The starting design is an 82-residue helical minibinder modelled against the bacterial large ribosomal subunit protein uL23.

Target sequence: MKDPRDIIKRPVITEETSELMANKRYVFEVDLRANKTEIKSAIEQIFKVKVTNVNTSRMPAKPKRYGRHSGYTSEWKKAFVTLSADSKELEFFESV

Starting design: DEYYLYYFDLREDLRDLRRLARIYERRRRRMSPRERRRKIRQMRSEVRLLKAMAKRFLDPEDAERFNRELDEIYRKLKRVLR

Helices 1 and 2 of the binder face the target. On helix 2, L49, L50, A52 and M53 cover a hydrophobic patch that includes target P11, I13, F28 and F47. Salt bridges flank it: binder D13 and D16 pair with target R10, binder R27 with target E15, and binder R38 and K39 with target E19. All structures and effects on binding described here are computational predictions, not measurements.

## Variant 1: L49Q+F57Y

Binding under L49Q+F57Y is predicted to be severely impaired. In the starting design, binder L49 rests against target P11, F28 and F47, and binder F57 against target R5. The variant cannot be placed reliably, so its contacts are unknown. A polar amide on the hydrophobic patch is a plausible cause, although the changes are not separated. The starting design remains the current lead.

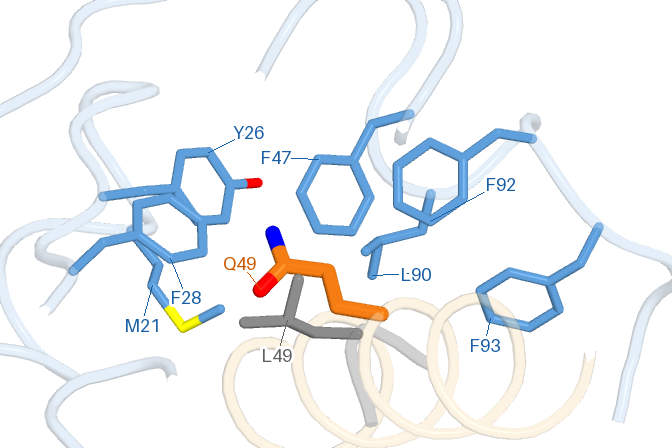
L49Q, with the variant laid onto the earlier pose, showing the old side chain in gray, the new in orange and target residues including M21, Y26, F28 and F47 in blue. Here and below, any dashes link polar atoms that lie close in one sampled model; the text goes by what most predictions agree on, which may be fewer bonds.

## Variant 2: R38K+K51V

The computed effect of R38K+K51V on binding is about neutral. On helix 2, lysine keeps the salt bridge from position 38 to target E19, while position 51 makes no lasting target contact as lysine or valine. Neither change is kept.

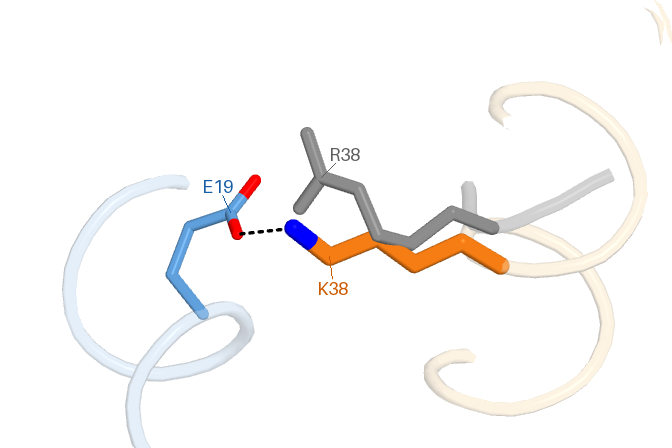
R38K beside target E19.

## Variant 3: Y6R

For Y6R, the prediction is that binding improves. Binder Y6, on helix 1, only grazes target R5 and D6, whereas arginine hydrogen-bonds to the backbone of target R5, I8 and K9. Its long, donor-rich side chain probably suits the exposed carbonyls there. This variant becomes the current lead.

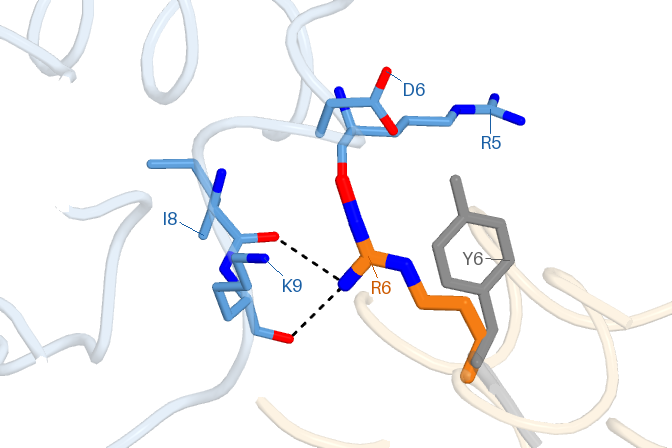
Y6R with target R5, D6, I8 and K9.

## Variant 4: R6Q

Modelling R6Q suggests much poorer binding. The hydrogen bonds to the target backbone disappear, and glutamine finds no stable partner. Polarity alone thus seems insufficient at binder position 6, where arginine's reach or charge probably matters. R6 stays.

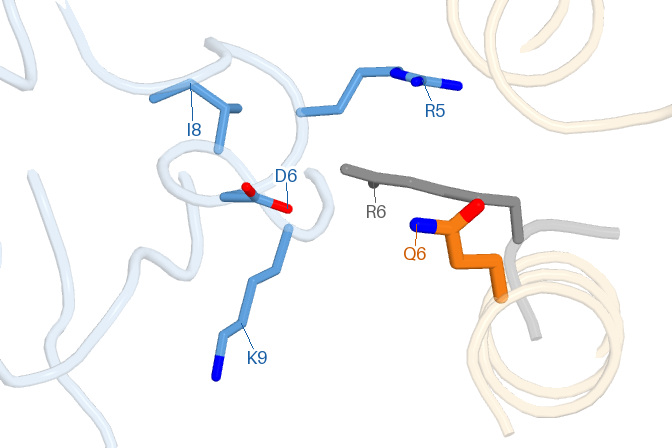
R6Q with target R5, D6, I8 and K9.

## Variant 5: I23L

Predicted binding under I23L is essentially preserved. Either side chain at this helix 1 position merely brushes target E15, so the altered branching has little to act on. The change is not adopted.

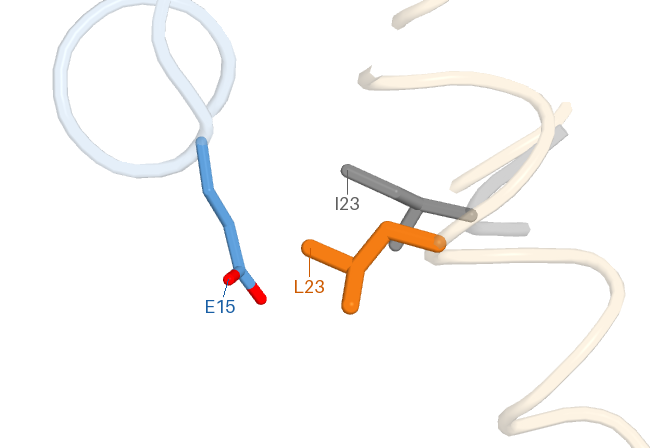
I23L near target E15.

## Variant 6: F57Q

The modelled effect of F57Q on binding is strongly detrimental. Binder F57 packs against target R5, but glutamine only skims target R5 and K9. The binder shifts, and its R6 loses hydrogen bonds to the backbone of target R5 and I8. An aromatic ring may be needed to seat this end of helix 2. The current lead stands.

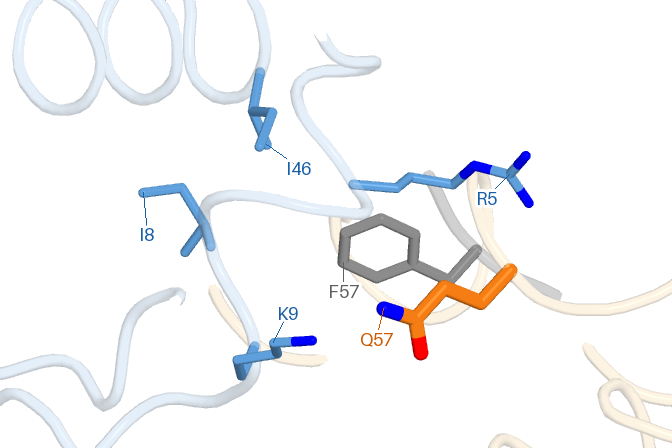
F57Q among target R5, I8, K9 and I46.

## Variant 7: R38K+E46F

With R38K+E46F, binding is expected to hold roughly level. Binder K38 forms a salt bridge with target E19, which R38 scarcely reaches in the current lead. Binder F46 gives up glutamate's hydrogen bond to target S18, but still lies against target S18 and M21 and adds I13. The gains may offset the loss. Neither change is carried forward.

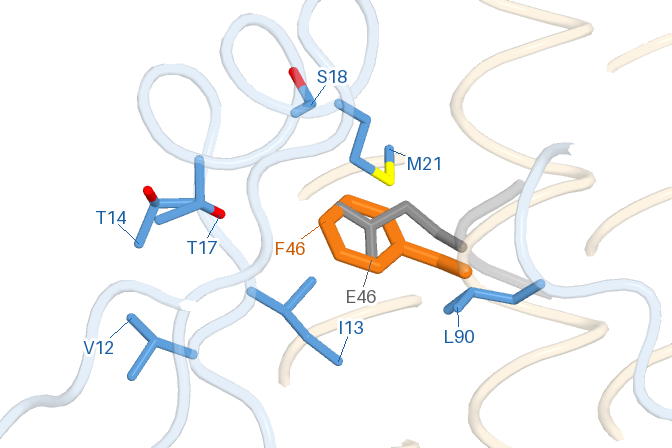
E46F with nearby target residues including I13, S18 and M21.

## Variant 8: Q42F+R48Y

Modelling Q42F+R48Y points to far weaker binding. Beforehand, binder Q42 lies against target E19, and binder R48 lightly contacts target E89 and L90. With aromatic rings at both helix 2 positions, no dependable arrangement emerges, so the contacts cannot explain the loss or assign it to either change. Both are dropped.

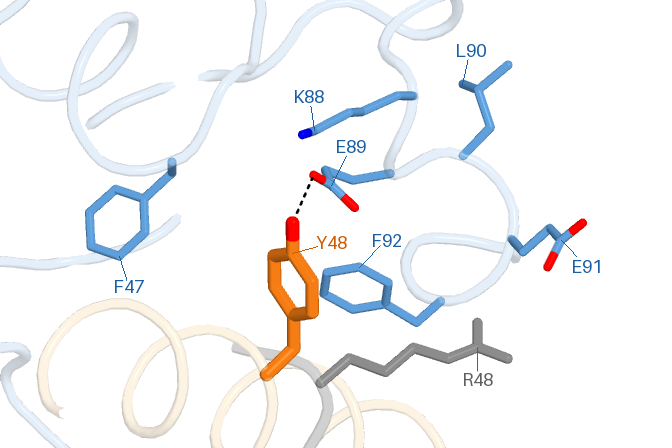
R48Y with target F47 and the stretch from K88 to F92.

## Variant 9: E46N+F57Y

Binding under E46N+F57Y is predicted to improve. Binder N46 keeps the hydrogen bond to target S18 with a shorter, uncharged side chain. Binder Y57 retains ring packing against target R5, adds contact with target I46 and hydrogen-bonds to the backbone of target I8. Binder R6, meanwhile, loses its backbone hydrogen bonds and sits near the like charge of target R5. Either change could account for the net gain, and both enter the current lead.

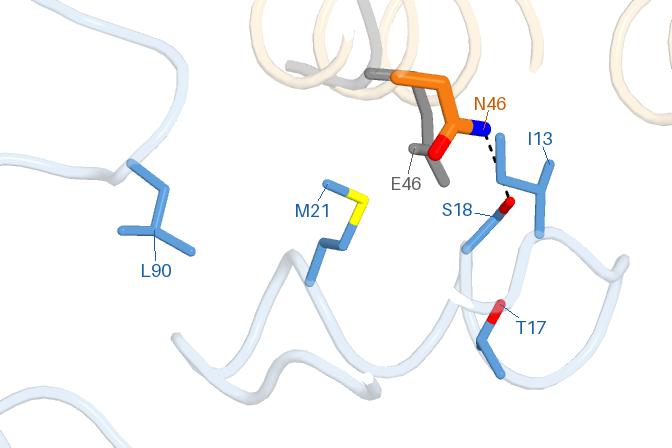
E46N with target I13, T17, S18, M21 and L90.

## Variant 10: D13N+Y24W

The predicted effect of D13N+Y24W on binding is favorable. On helix 1, position 13 trades its salt bridge with target R10 for a hydrogen bond to the backbone of target P11, which an amide can donate and a carboxylate cannot. Binder W24 keeps tyrosine's packing against target E15, adds a hydrogen bond to it and extends to target S18. Their separate contributions are unresolved, and both join the current lead.

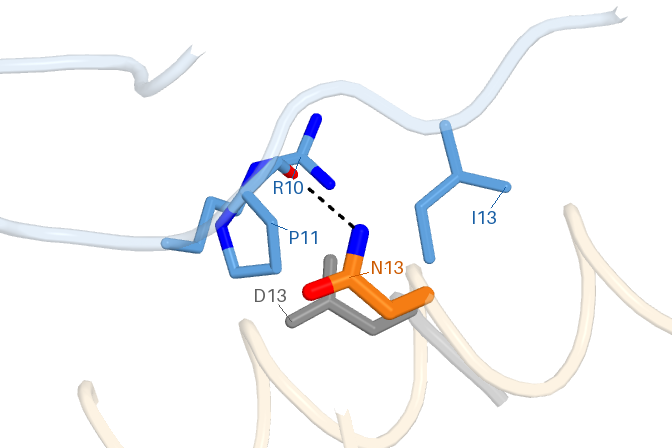
D13N with target R10, P11 and I13.

## Variant 11: Q42F+L77A

In the case of Q42F+L77A, computed binding worsens sharply. Binder Q42 lies against target S18 and E19, whereas F42 contacts target I13, T17, S18 and M21 in a displaced pose. Position 77, on helix 3, has no persistent target contact either way. The ring may push the binder out of register, or alanine may loosen its fold. Neither is retained.

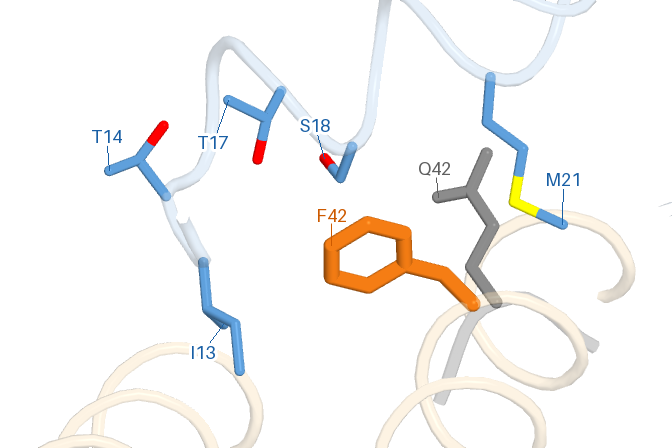
Q42F, with the old binder laid onto the new pose, beside target I13, T14, T17, S18 and M21.

## Variant 12: V47A

Modelling V47A suggests largely unchanged binding. Neither valine nor alanine at this helix 2 position consistently touches the target, which probably explains the tolerance. The current lead keeps V47.

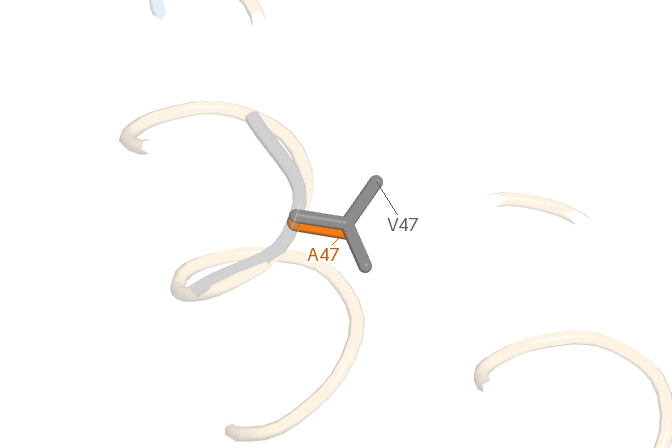
V47A, with no target residue close enough to be drawn.

## Variant 13: Q42F+N46M

Predicted binding under Q42F+N46M is greatly impaired. Binder F42 again leaves target E19 for I13 and M21. Binder N46 touches target I13 and M21 and hydrogen-bonds to target S18, but methionine keeps only the I13 contact. The binder moves, and its D16 loses the salt bridge to target R10. The bulky replacements may compete for the same surface, and both are discarded.

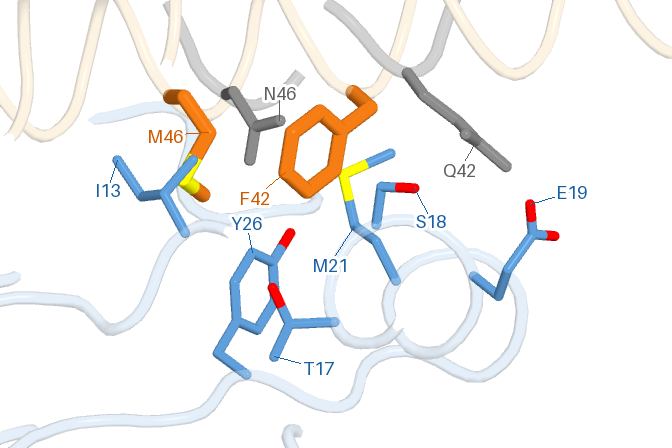
Q42F+N46M with target I13, T17, S18, E19, M21 and Y26.

## Variant 14: N46M+R56L

The computed effect of N46M+R56L on binding is detrimental. Binder M46 lies against target I13, S18 and M21 without asparagine's hydrogen bond. Binder L56 still touches target I46, but lacks the hydrogen bonds to target R5 and I46 and the packing against target F47 seen with arginine. Lost polar contacts at either site could be responsible. The current lead is unchanged.

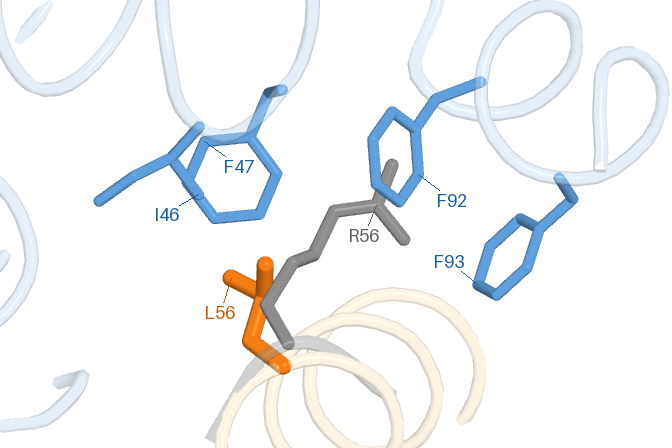
R56L with target I46, F47, F92 and F93.

## Variant 15: L5V+D9T

For L5V+D9T, the prediction is that binding holds about steady. On helix 1, position 5 has no regular target partner before or after, and threonine rests against target R10 as D9 does. A negative charge at binder position 9 therefore appears dispensable. Neither change is kept.

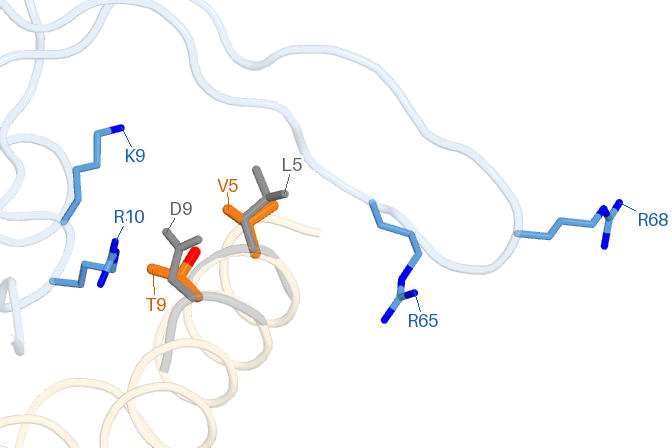
L5V+D9T with target K9, R10, R65 and R68.

## Variant 16: N46M+L49I

Modelling N46M+L49I suggests poorer binding. Binder M46 again lacks the hydrogen bond to target S18. Binder I49 keeps leucine's contacts with target P11 and Y26, but exchanges target M21 and F28 for F47 and F93. The missing bond, a poorer fit of the β-branched side chain, or both may be at fault. Neither change is adopted.

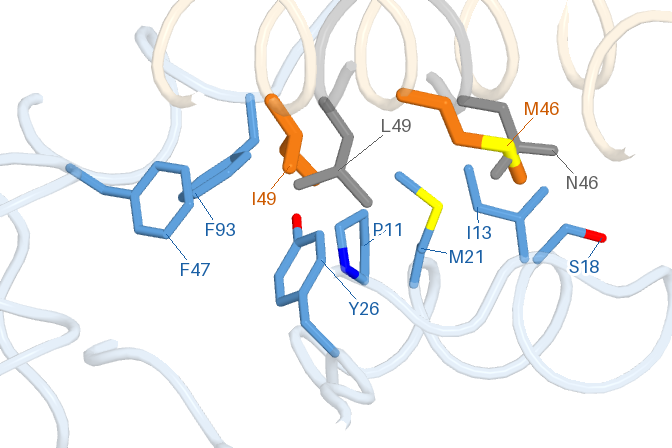
N46M+L49I with target P11, I13, S18, M21, Y26, F47 and F93.

## Final design and target preferences

The best design carries Y6R+D13N+Y24W+E46N+F57Y. Its interface is modelled with confidence, and its predicted binding is far better than that of the starting design.

Final sequence: DEYYLRYFDLRENLRDLRRLARIWERRRRRMSPRERRRKIRQMRSNVRLLKAMAKRYLDPEDAERFNRELDEIYRKLKRVLR

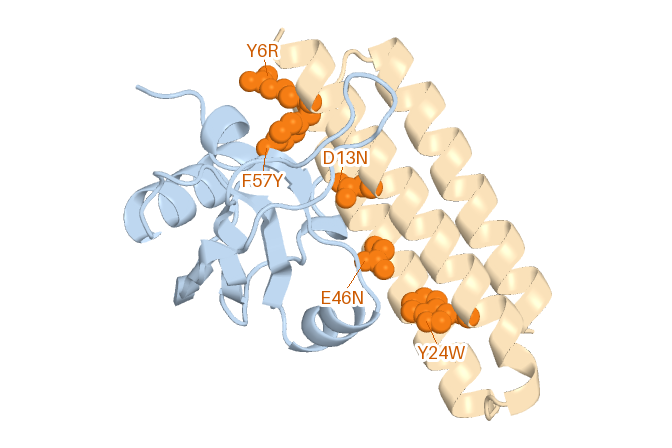
The final complex, with the target in pale blue, the binder in pale orange and side chains that differ from the start as orange spheres.

The predictions favor a hydrophobic center, with binder L49, L50, A52 and M53 covering target P11, M21, Y26, F28 and F47. Complementary charges surround it: binder D16 faces target R10, binder R27, R38 and K39 face target E15 and E19, and binder K55 faces target E94.

The clearest preferences are for arginine at binder position 6, which ultimately forms salt bridges with target D3 and D6, and an aromatic ring at 57 against target R5. Glutamine at either site sharply weakens predicted binding. Paired changes also support side chains that both pack and hydrogen-bond, namely binder N13, W24, N46 and Y57. Binder positions 5, 9, 23, 38, 47 and 51 tolerate the replacements tried.

The predictions disfavor every variant containing Q42F or N46M, and those replacing binder L49 or R56. These changes appear only in pairs, so the case for avoiding each is less certain, particularly at binder position 46, where a variant with phenylalanine is tolerated.